User: How can a nanobody grip a mostly helical surface where small and oily side chains lie among polar and charged ones? The target is the IcmJ (DotN) protein from Acetobacteraceae, possibly just one domain of it.

Target: MHDLVAHFRAPKGSLTTQLLPADAQTACACCGLAGATLTVSATPLCLVCAPAYAADEEQIDQHAALIWLPQFDQGSLSRLLRAAWTALLVCPVGQPTHTHALTVLDDLSARRETALEKIGTYFPARLRRAVSTLAPHHILKRQSAASGLRILPVAAWREQHSDALSTLLSNRSRTP

Starting nanobody: EVQLVESGGGLVQAGGSLRLSCVASGINVGFLFIAWYRQPPGNERDWVATIFLSKTNYADSVKGRFTVSRDNAKNTLYLQMNSLEPEDTATYYCWDFFDDIWGQGTLVTVSS

Here is the predicted structure of the unmutated complex.
């Protein structure tokens, strides 16, 4: 399971995004599915999972939000996002599968409200700053309170990487 | 491995009721986006109803007559069908949105 609090405390300069060769067999270390085309600190990741590992980036609040979703670990959330984004890409507007995907994404986005209630923010960078100033004995308390938090890539991330995501997602057909 | 198995279909008179079951294995229905679809004879599959976490949605043609529910202890989804009409005659399938997995279907025949 991805531990957001431990990730936010990683040493500065340990997070490097690099493009891997387009190797459809490389597995993402977060969701387990093929299509890892990036690394973050030598960890192979797909574009759907990358924001969860790049949460200490200055611009992360523009690309991702915190949601409260204890039912899914980070990798399972990414598998759900892959299914939903694939449906938006390959299924015609107005078909049931396209509408189902919009319903899933709207439900996930609404879970920012619960993150706000529980920890005071749904901005990953704000949480990172709060965690980075805690004394070690307070960190365990914050880790427990954050155990249901997940990183949700927002529409801006999908739009910024639309060509690469089309390549990643179009290798599977979906029932329309 | 993920499997979905439907049951409960049969012959029923118009105005009658049936309850279909979809038993899941390899996945937990409490967290899934599961949909009911139906395929009338000689036609394409049509969406009927959806359940995702705590939310349900229905096609306009079945609203008020059909209800989807789940029993997490039995890892089973249900489709309660009331006030059945001959137009409801179809093979009914449950479908897992996440894995794009279909059950084998259960036939419902509504006679006039």
């Amino acid at each position: 399971m991805h531990d957001l609090v431990a990730h936010f405390r990683a040493p500065k300069g340990s997070l490097t995004t690099q493009l891997l060769p387009a190797d459809a067999q490389t597995a993402c270390a977060c969701c387990g599915l093929a299509g890892a085309t990036l690394t973050v600190s030598a960890t192979p990741l797909c574009l759907v999972c990358a924001p969860a590992y790049a949460a200490d980036e200055e611009q992360i609040d523009q690309h991702a939000a915190l949601i409260w979703l204890p039912q899914f670990d980070q990798g399972s959330l990414s598998r759900l996002l892959r299914a939903a984004w694939t449906a938006l890409l390959v299924c015609p507007v107005g078909q049931p599968t396209h509408t189902h995907a919009l319903t899933v994404l709207d439900d996930l986005s609404a879970r920012r409200e619960t993150a706000l209630e529980k920890i005071g923010t749904y901005f990953p960078a704000r949480l990172r700053r709060a965690v980075s100033t805690l004394a070690p004995h307070h960190i365990l308390k914050r880790q427990s309170a954050a155990s249901g938090l997940r990183i949700l890539p927002v529409a801006a991330w999908r739009e910024q990487h639309s060509d690469a995501l089309s390549t990643l997602l179009s290798n599977r057909s979906r029932t329309p | 491995e993920v499997q979905l198995v439907e049951s409960g279909g049969g012959l029923v008179q118009a105005g009658g009721s049936l309850r279909l079951s979809c038993v899941a294995s390899g996945i937990n229905v409490g967290f899934l986006f599961i949909a009911w679809y139906r395929q009338p004879p000689g036609n394409e599959r049509d969406w009927v109803a959806t359940i995702f976490l705590s939310k349900t949605n229905y096609a306009d043609s079945v609203k008020g007559r059909f209800t989807v529910s789940r029993d997490n202890a039995k890892n089973t989804l249900y489709l309660q069908m009331n006030s059945l009409e001959p137009e409801d005659t179809a093979t009914y399938y449950c479908w897992d949105f996440f894995d794009d997995i279909w059950g084998q279907g259960t036939l419902v025949t509504v006679s006039s």

Advisor: It has to cover the nonpolar patches while giving polar partners to the polar groups it buries. All structures and outcomes here come from computation, and none is measured. Residues are numbered sequentially along each chain, without an antibody numbering scheme.

User: Is F52L predicted to bind better than the start, worse, or the same?

Advisor: Worse. In CDR2, leucine still reaches the target's Val104 and Asp107, but the binder's Phe97 loses the target's Ala87 and Thr97. The smaller side chain may unsettle packing elsewhere.

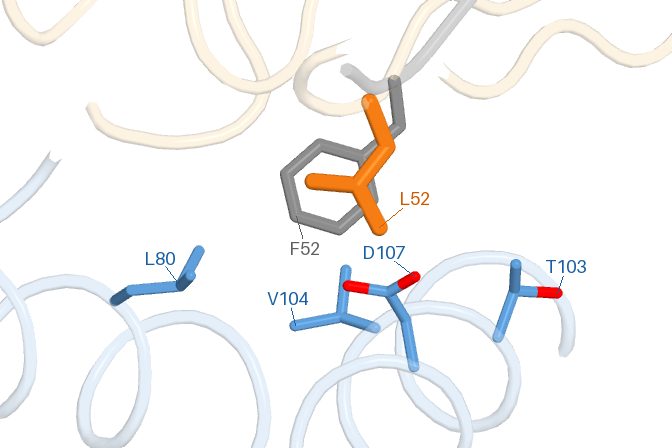
F52L near target Val104 and Asp107, with the old side chain gray, the new one orange and target residues blue. Throughout, dashed lines are the polar contacts of just the one model drawn; the discussion ignores those that don't recur across predictions.

User: Does W95Y improve or worsen predicted binding?

Advisor: It worsens it greatly. In CDR3, Trp95 lies against the target's Thr97 and His100. Tyrosine yields no reliable pose, suggesting that the broad indole ring matters.

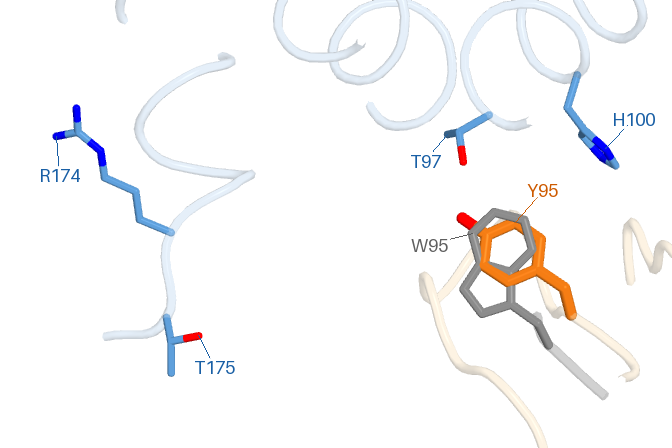
W95Y beside target Thr97 and His100.

User: Does F31Y impair binding in the model?

Advisor: No, it stays about level. In CDR1, Phe31 touches the target's Gln71 and Phe72, while tyrosine keeps only Gln71. The hydroxyl brings no evident benefit, so the start remains the running best.

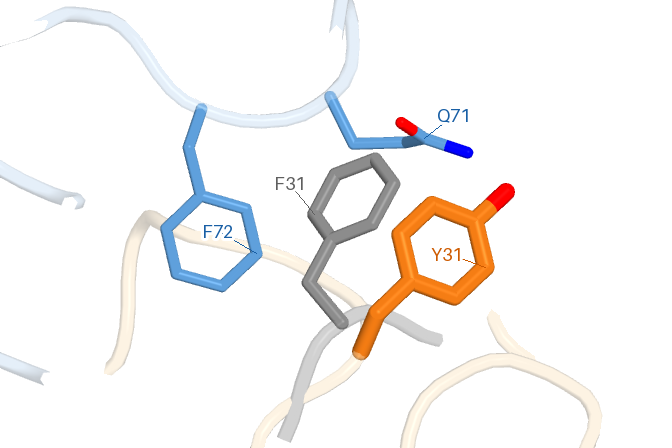
F31Y beside target Gln71 and Phe72.

User: How does F97S compare with the running best?

Advisor: Its predicted binding is far worse. The binder's Phe97, in CDR3, nestles among the target's Ala83, Ala84, Ala87, Thr97, His100 and Ala101, and its backbone hydrogen-bonds to Arg174. Serine gives no dependable pose, probably because it leaves this pocket empty.

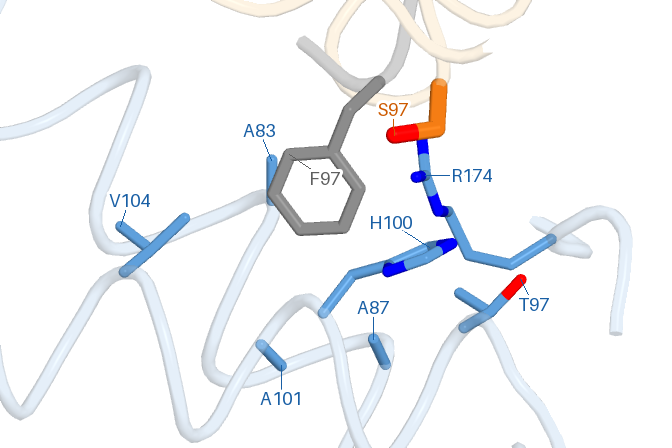
F97S overlaid on the earlier design's pose, near target Ala83, Ala87 and His100.

User: Does F97V help or hurt?

Advisor: It hurts predicted binding badly, leaving placement uncertain. Valine is nonpolar but probably too short to span the pocket as the ring does.

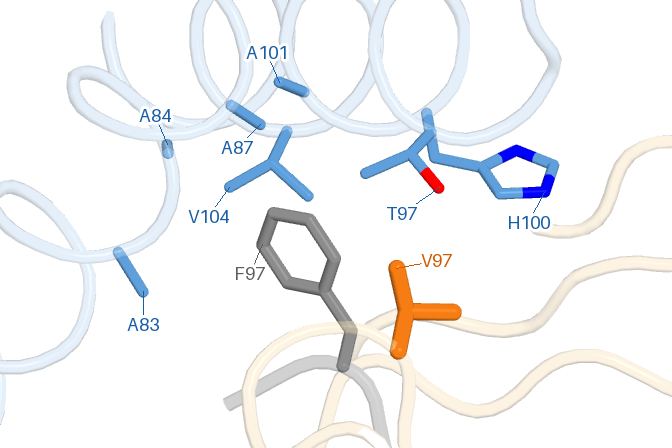
F97V among target Ala83, Ala84 and Ala101.

User: Does F97T impair binding?

Advisor: Yes, severely, by prediction, and no trustworthy pose emerges. Threonine is about valine's size, and its hydroxyl seems a poor match for the target's alanines.

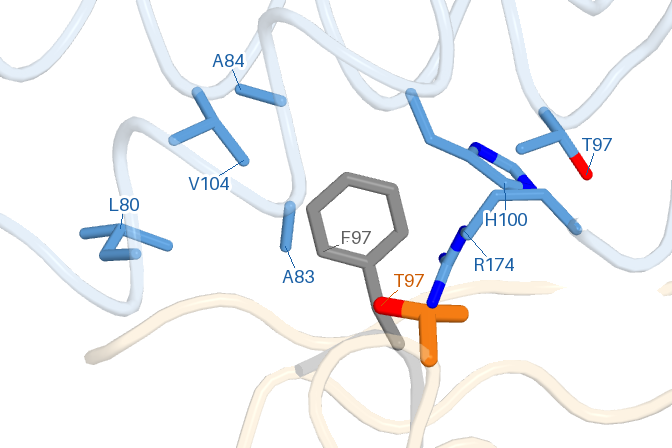
F97T overlaid on the earlier design's pose, near target Ala83, Ala84 and Val104.

User: Is K55V better, worse or the same?

Advisor: It is predicted to be far worse. In CDR2, Lys55 forms a salt bridge with the target's Asp107. Valine has neither the charge nor the reach, which may explain why the model cannot settle on a pose.

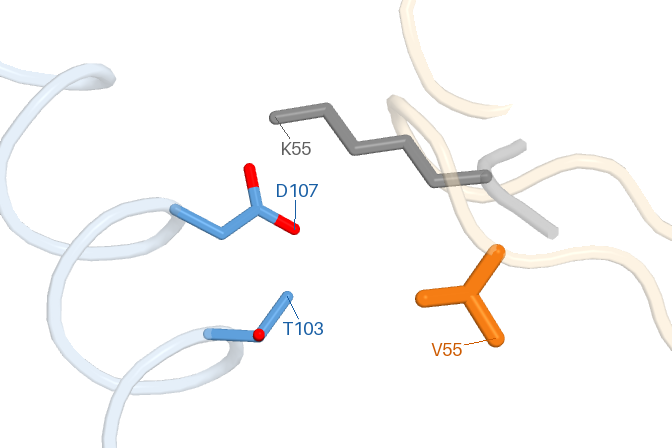
K55V near target Thr103 and Asp107.

User: Does F97Q improve or worsen things?

Advisor: It sharply worsens computed binding, with no credible pose. Glutamine reaches farther than valine, but would bring a polar amide into the largely nonpolar pocket.

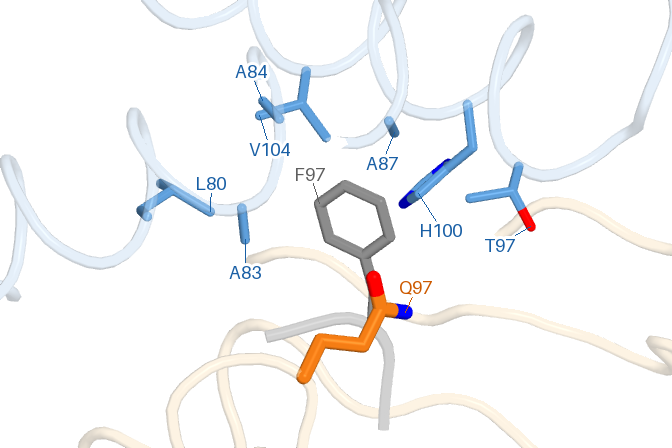
F97Q among target Ala83, Ala84 and Ala87.

User: Does F33Y weaken binding?

Advisor: No, it improves predicted binding and becomes the running best. This CDR1 ring still rests against the target's His100 and Val104, and now hydrogen-bonds to His100. That bond plausibly outweighs the binder's Phe52 losing touch with Val104.

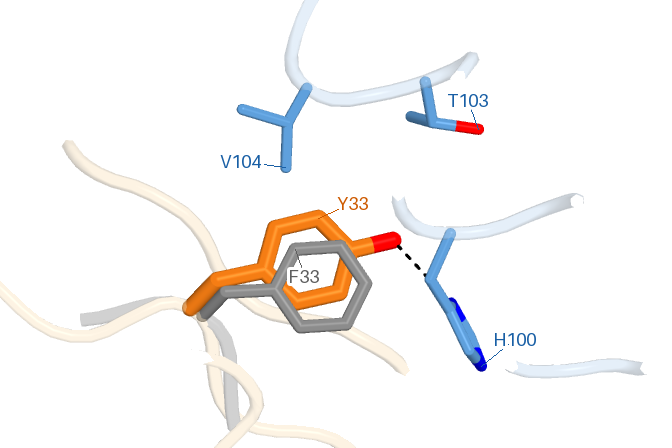
F33Y beside target His100 and Val104.

User: With that carried forward, how does F31L compare?

Advisor: It is predicted to be better, and is kept too. Leucine touches the target's Gln71 and Phe72 just as phenylalanine does. The contacts don't explain the gain, but a ring appears unnecessary here.

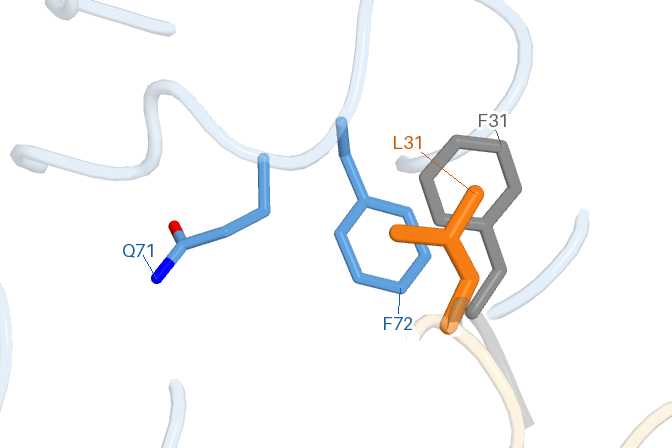
F31L beside target Gln71 and Phe72.

User: Does F97M help or hurt?

Advisor: It hurts greatly in the prediction. The binder's Phe97 now also reaches the target's Val104, whereas methionine cannot be placed reliably. Since methionine is long and oily, the ring's flat, rigid shape probably counts too.

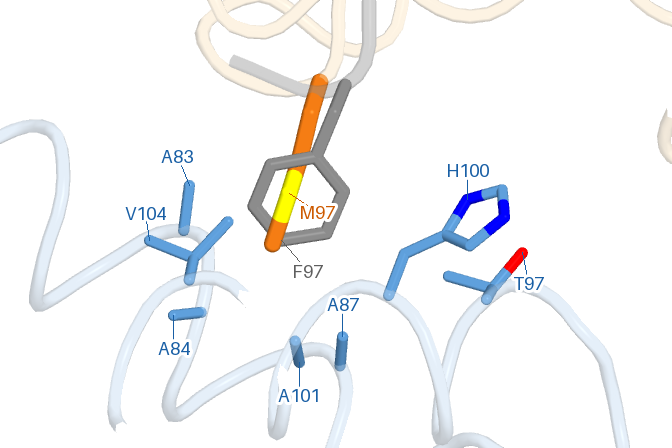
F97M among target Ala83, Ala101 and Val104.

User: Does F98V impair binding?

Advisor: No, modelled binding improves, making this the running best. In CDR3, Phe98 by now touches the target's Arg79 and Leu80. Valine keeps both, adding Ala83 and a backbone hydrogen bond to Arg174, so less bulk may let the loop sit closer. The binder's Leu53 also gains the target's Phe72, while Leu31 loses Gln71.

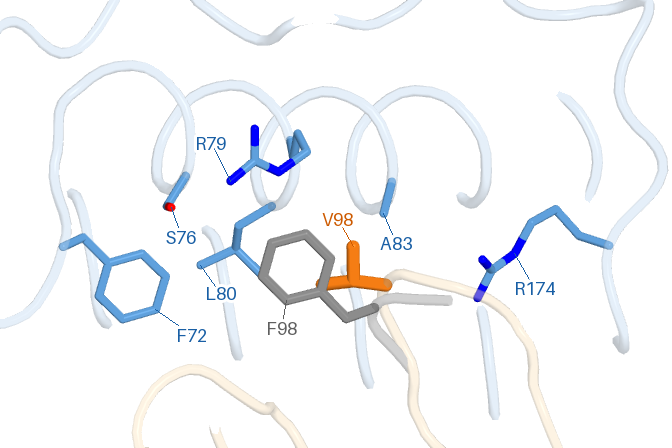
F98V near target Arg79, Leu80, Ala83 and Arg174.

User: Is Y33W better, worse or the same?

Advisor: Far worse, the model predicts. Tryptophan keeps the target's His100 and Val104 and spreads onto Leu80, Ala83, Ala84 and Ala101. But the hydrogen bonds to His100 from binder positions 33 and 37 both vanish. The bigger ring seems to intrude on the pocket around the binder's Phe97, so more contact need not mean better fit.

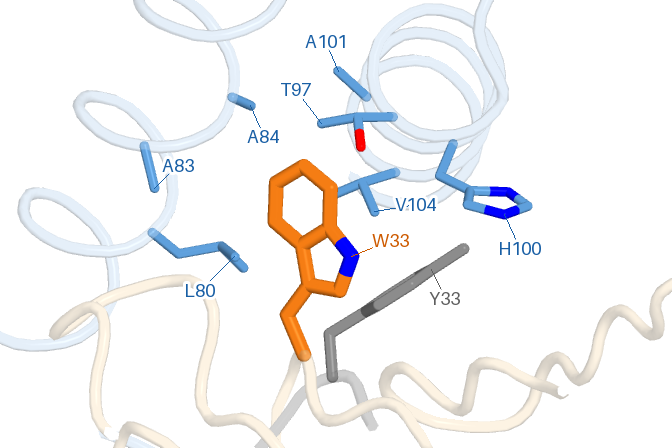
Y33W among target Leu80, Ala83, His100 and Val104.

User: Does F97D improve or worsen binding?

Advisor: It worsens predicted binding greatly, and the pose becomes uncertain. Aspartate would bury a charge in the pocket, where the binder's Phe97 now touches the target's Leu80 as well.

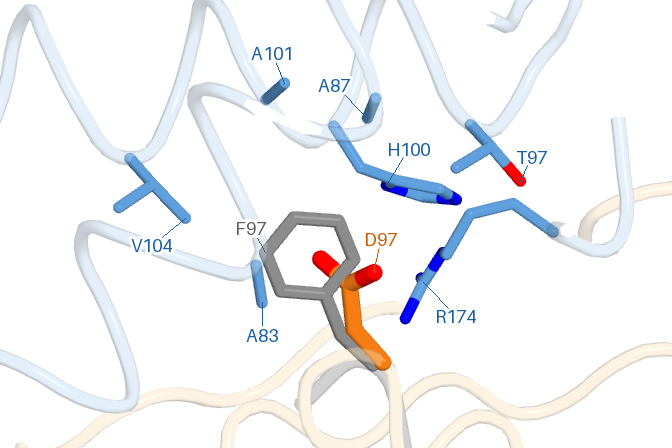
F97D overlaid on the earlier design's pose, near target Ala83, Ala87 and Val104.

User: Does S54D impair binding?

Advisor: No, predicted binding is about the same. Neither residue at this CDR2 position makes a lasting target contact, though the binder's Lys55 gains packing against the target's Asp107. The running best keeps serine.

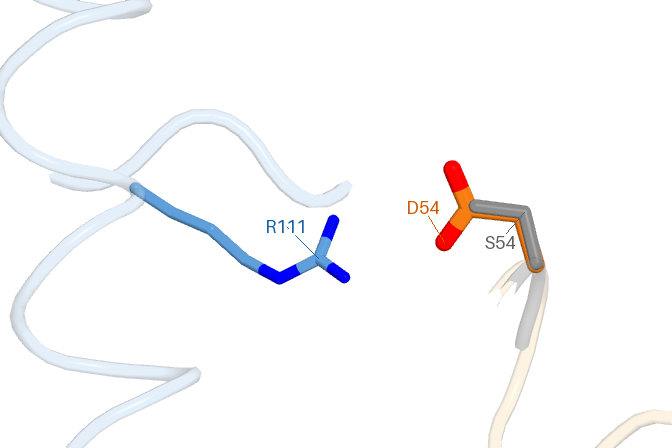
S54D shown with target Arg111.

User: How does F52R compare with the running best?

Advisor: It is expected to bind far worse. The binder's Phe52 now touches the target's Phe72, Leu80 and Asp107. Arginine reaches Thr103 and forms a salt bridge with Asp107, but abandons Phe72 and Leu80. The binder's Tyr33 also switches its hydrogen bond from His100 to Asp107. The new charge pair apparently cannot repay those losses.

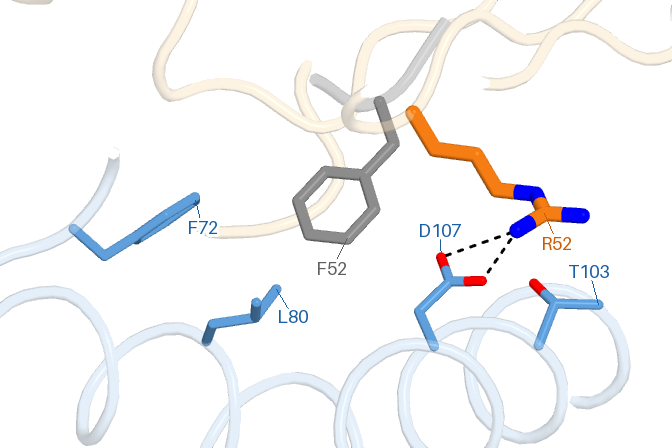
F52R among target Phe72, Leu80, Thr103 and Asp107.

User: Does L31V help or hurt?

Advisor: Neither; the prediction looks neutral. Both side chains touch the target's Phe72, so the shorter one seems sufficient. The running best retains leucine.

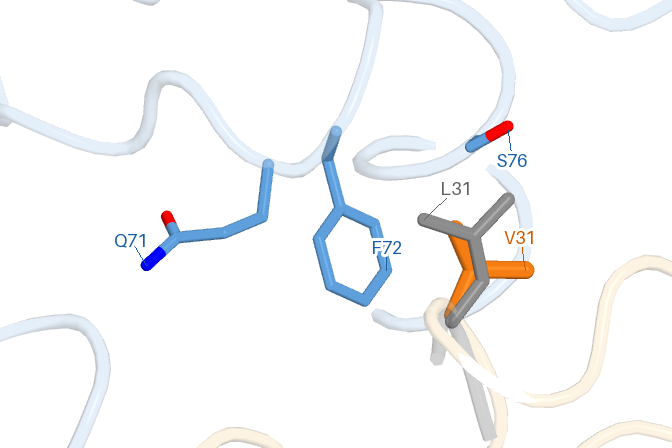
L31V near target Gln71 and Phe72.

User: Which design is best overall?

Advisor: The one combining F33Y, F31L and F98V. It is predicted to bind far better than the start, with a confidently modelled interface.

Final nanobody: EVQLVESGGGLVQAGGSLRLSCVASGINVGLLYIAWYRQPPGNERDWVATIFLSKTNYADSVKGRFTVSRDNAKNTLYLQMNSLEPEDTATYYCWDFVDDIWGQGTLVTVSS

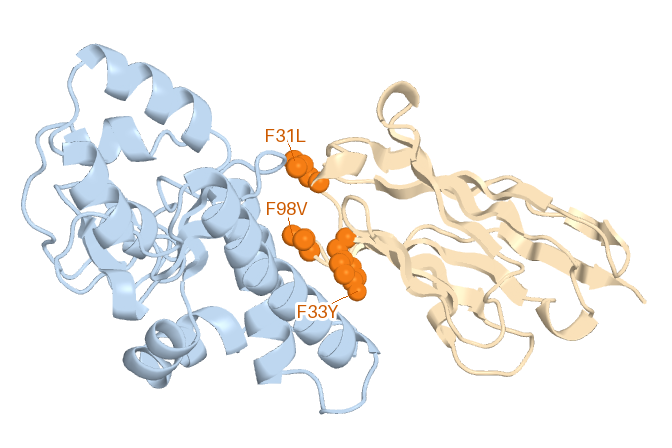
The whole final complex, with the target pale blue, the binder pale orange and side chains that differ from the start as orange spheres.

User: What does this target want from a binder?

Advisor: The predictions favor phenylalanine at binder position 97 to fill the alanine-lined pocket, with Trp95 alongside and compact Val98 against the target's Leu80. They favor tyrosine at 33, hydrogen-bonding to the target's His100, and Lys55 paired with its Asp107. The target's Phe72 suits phenylalanine at binder position 52 and leucine or valine at 31.

The binder's Tyr37 and Trp47 also meet the target's His100, and its Asp100 and Trp102 hydrogen-bond to Thr175, though no round tests these four.

The predictions argue against nonaromatic replacements at 97, a smaller ring at 95, tryptophan at 33, losing the lysine at 55, and leucine or arginine at 52.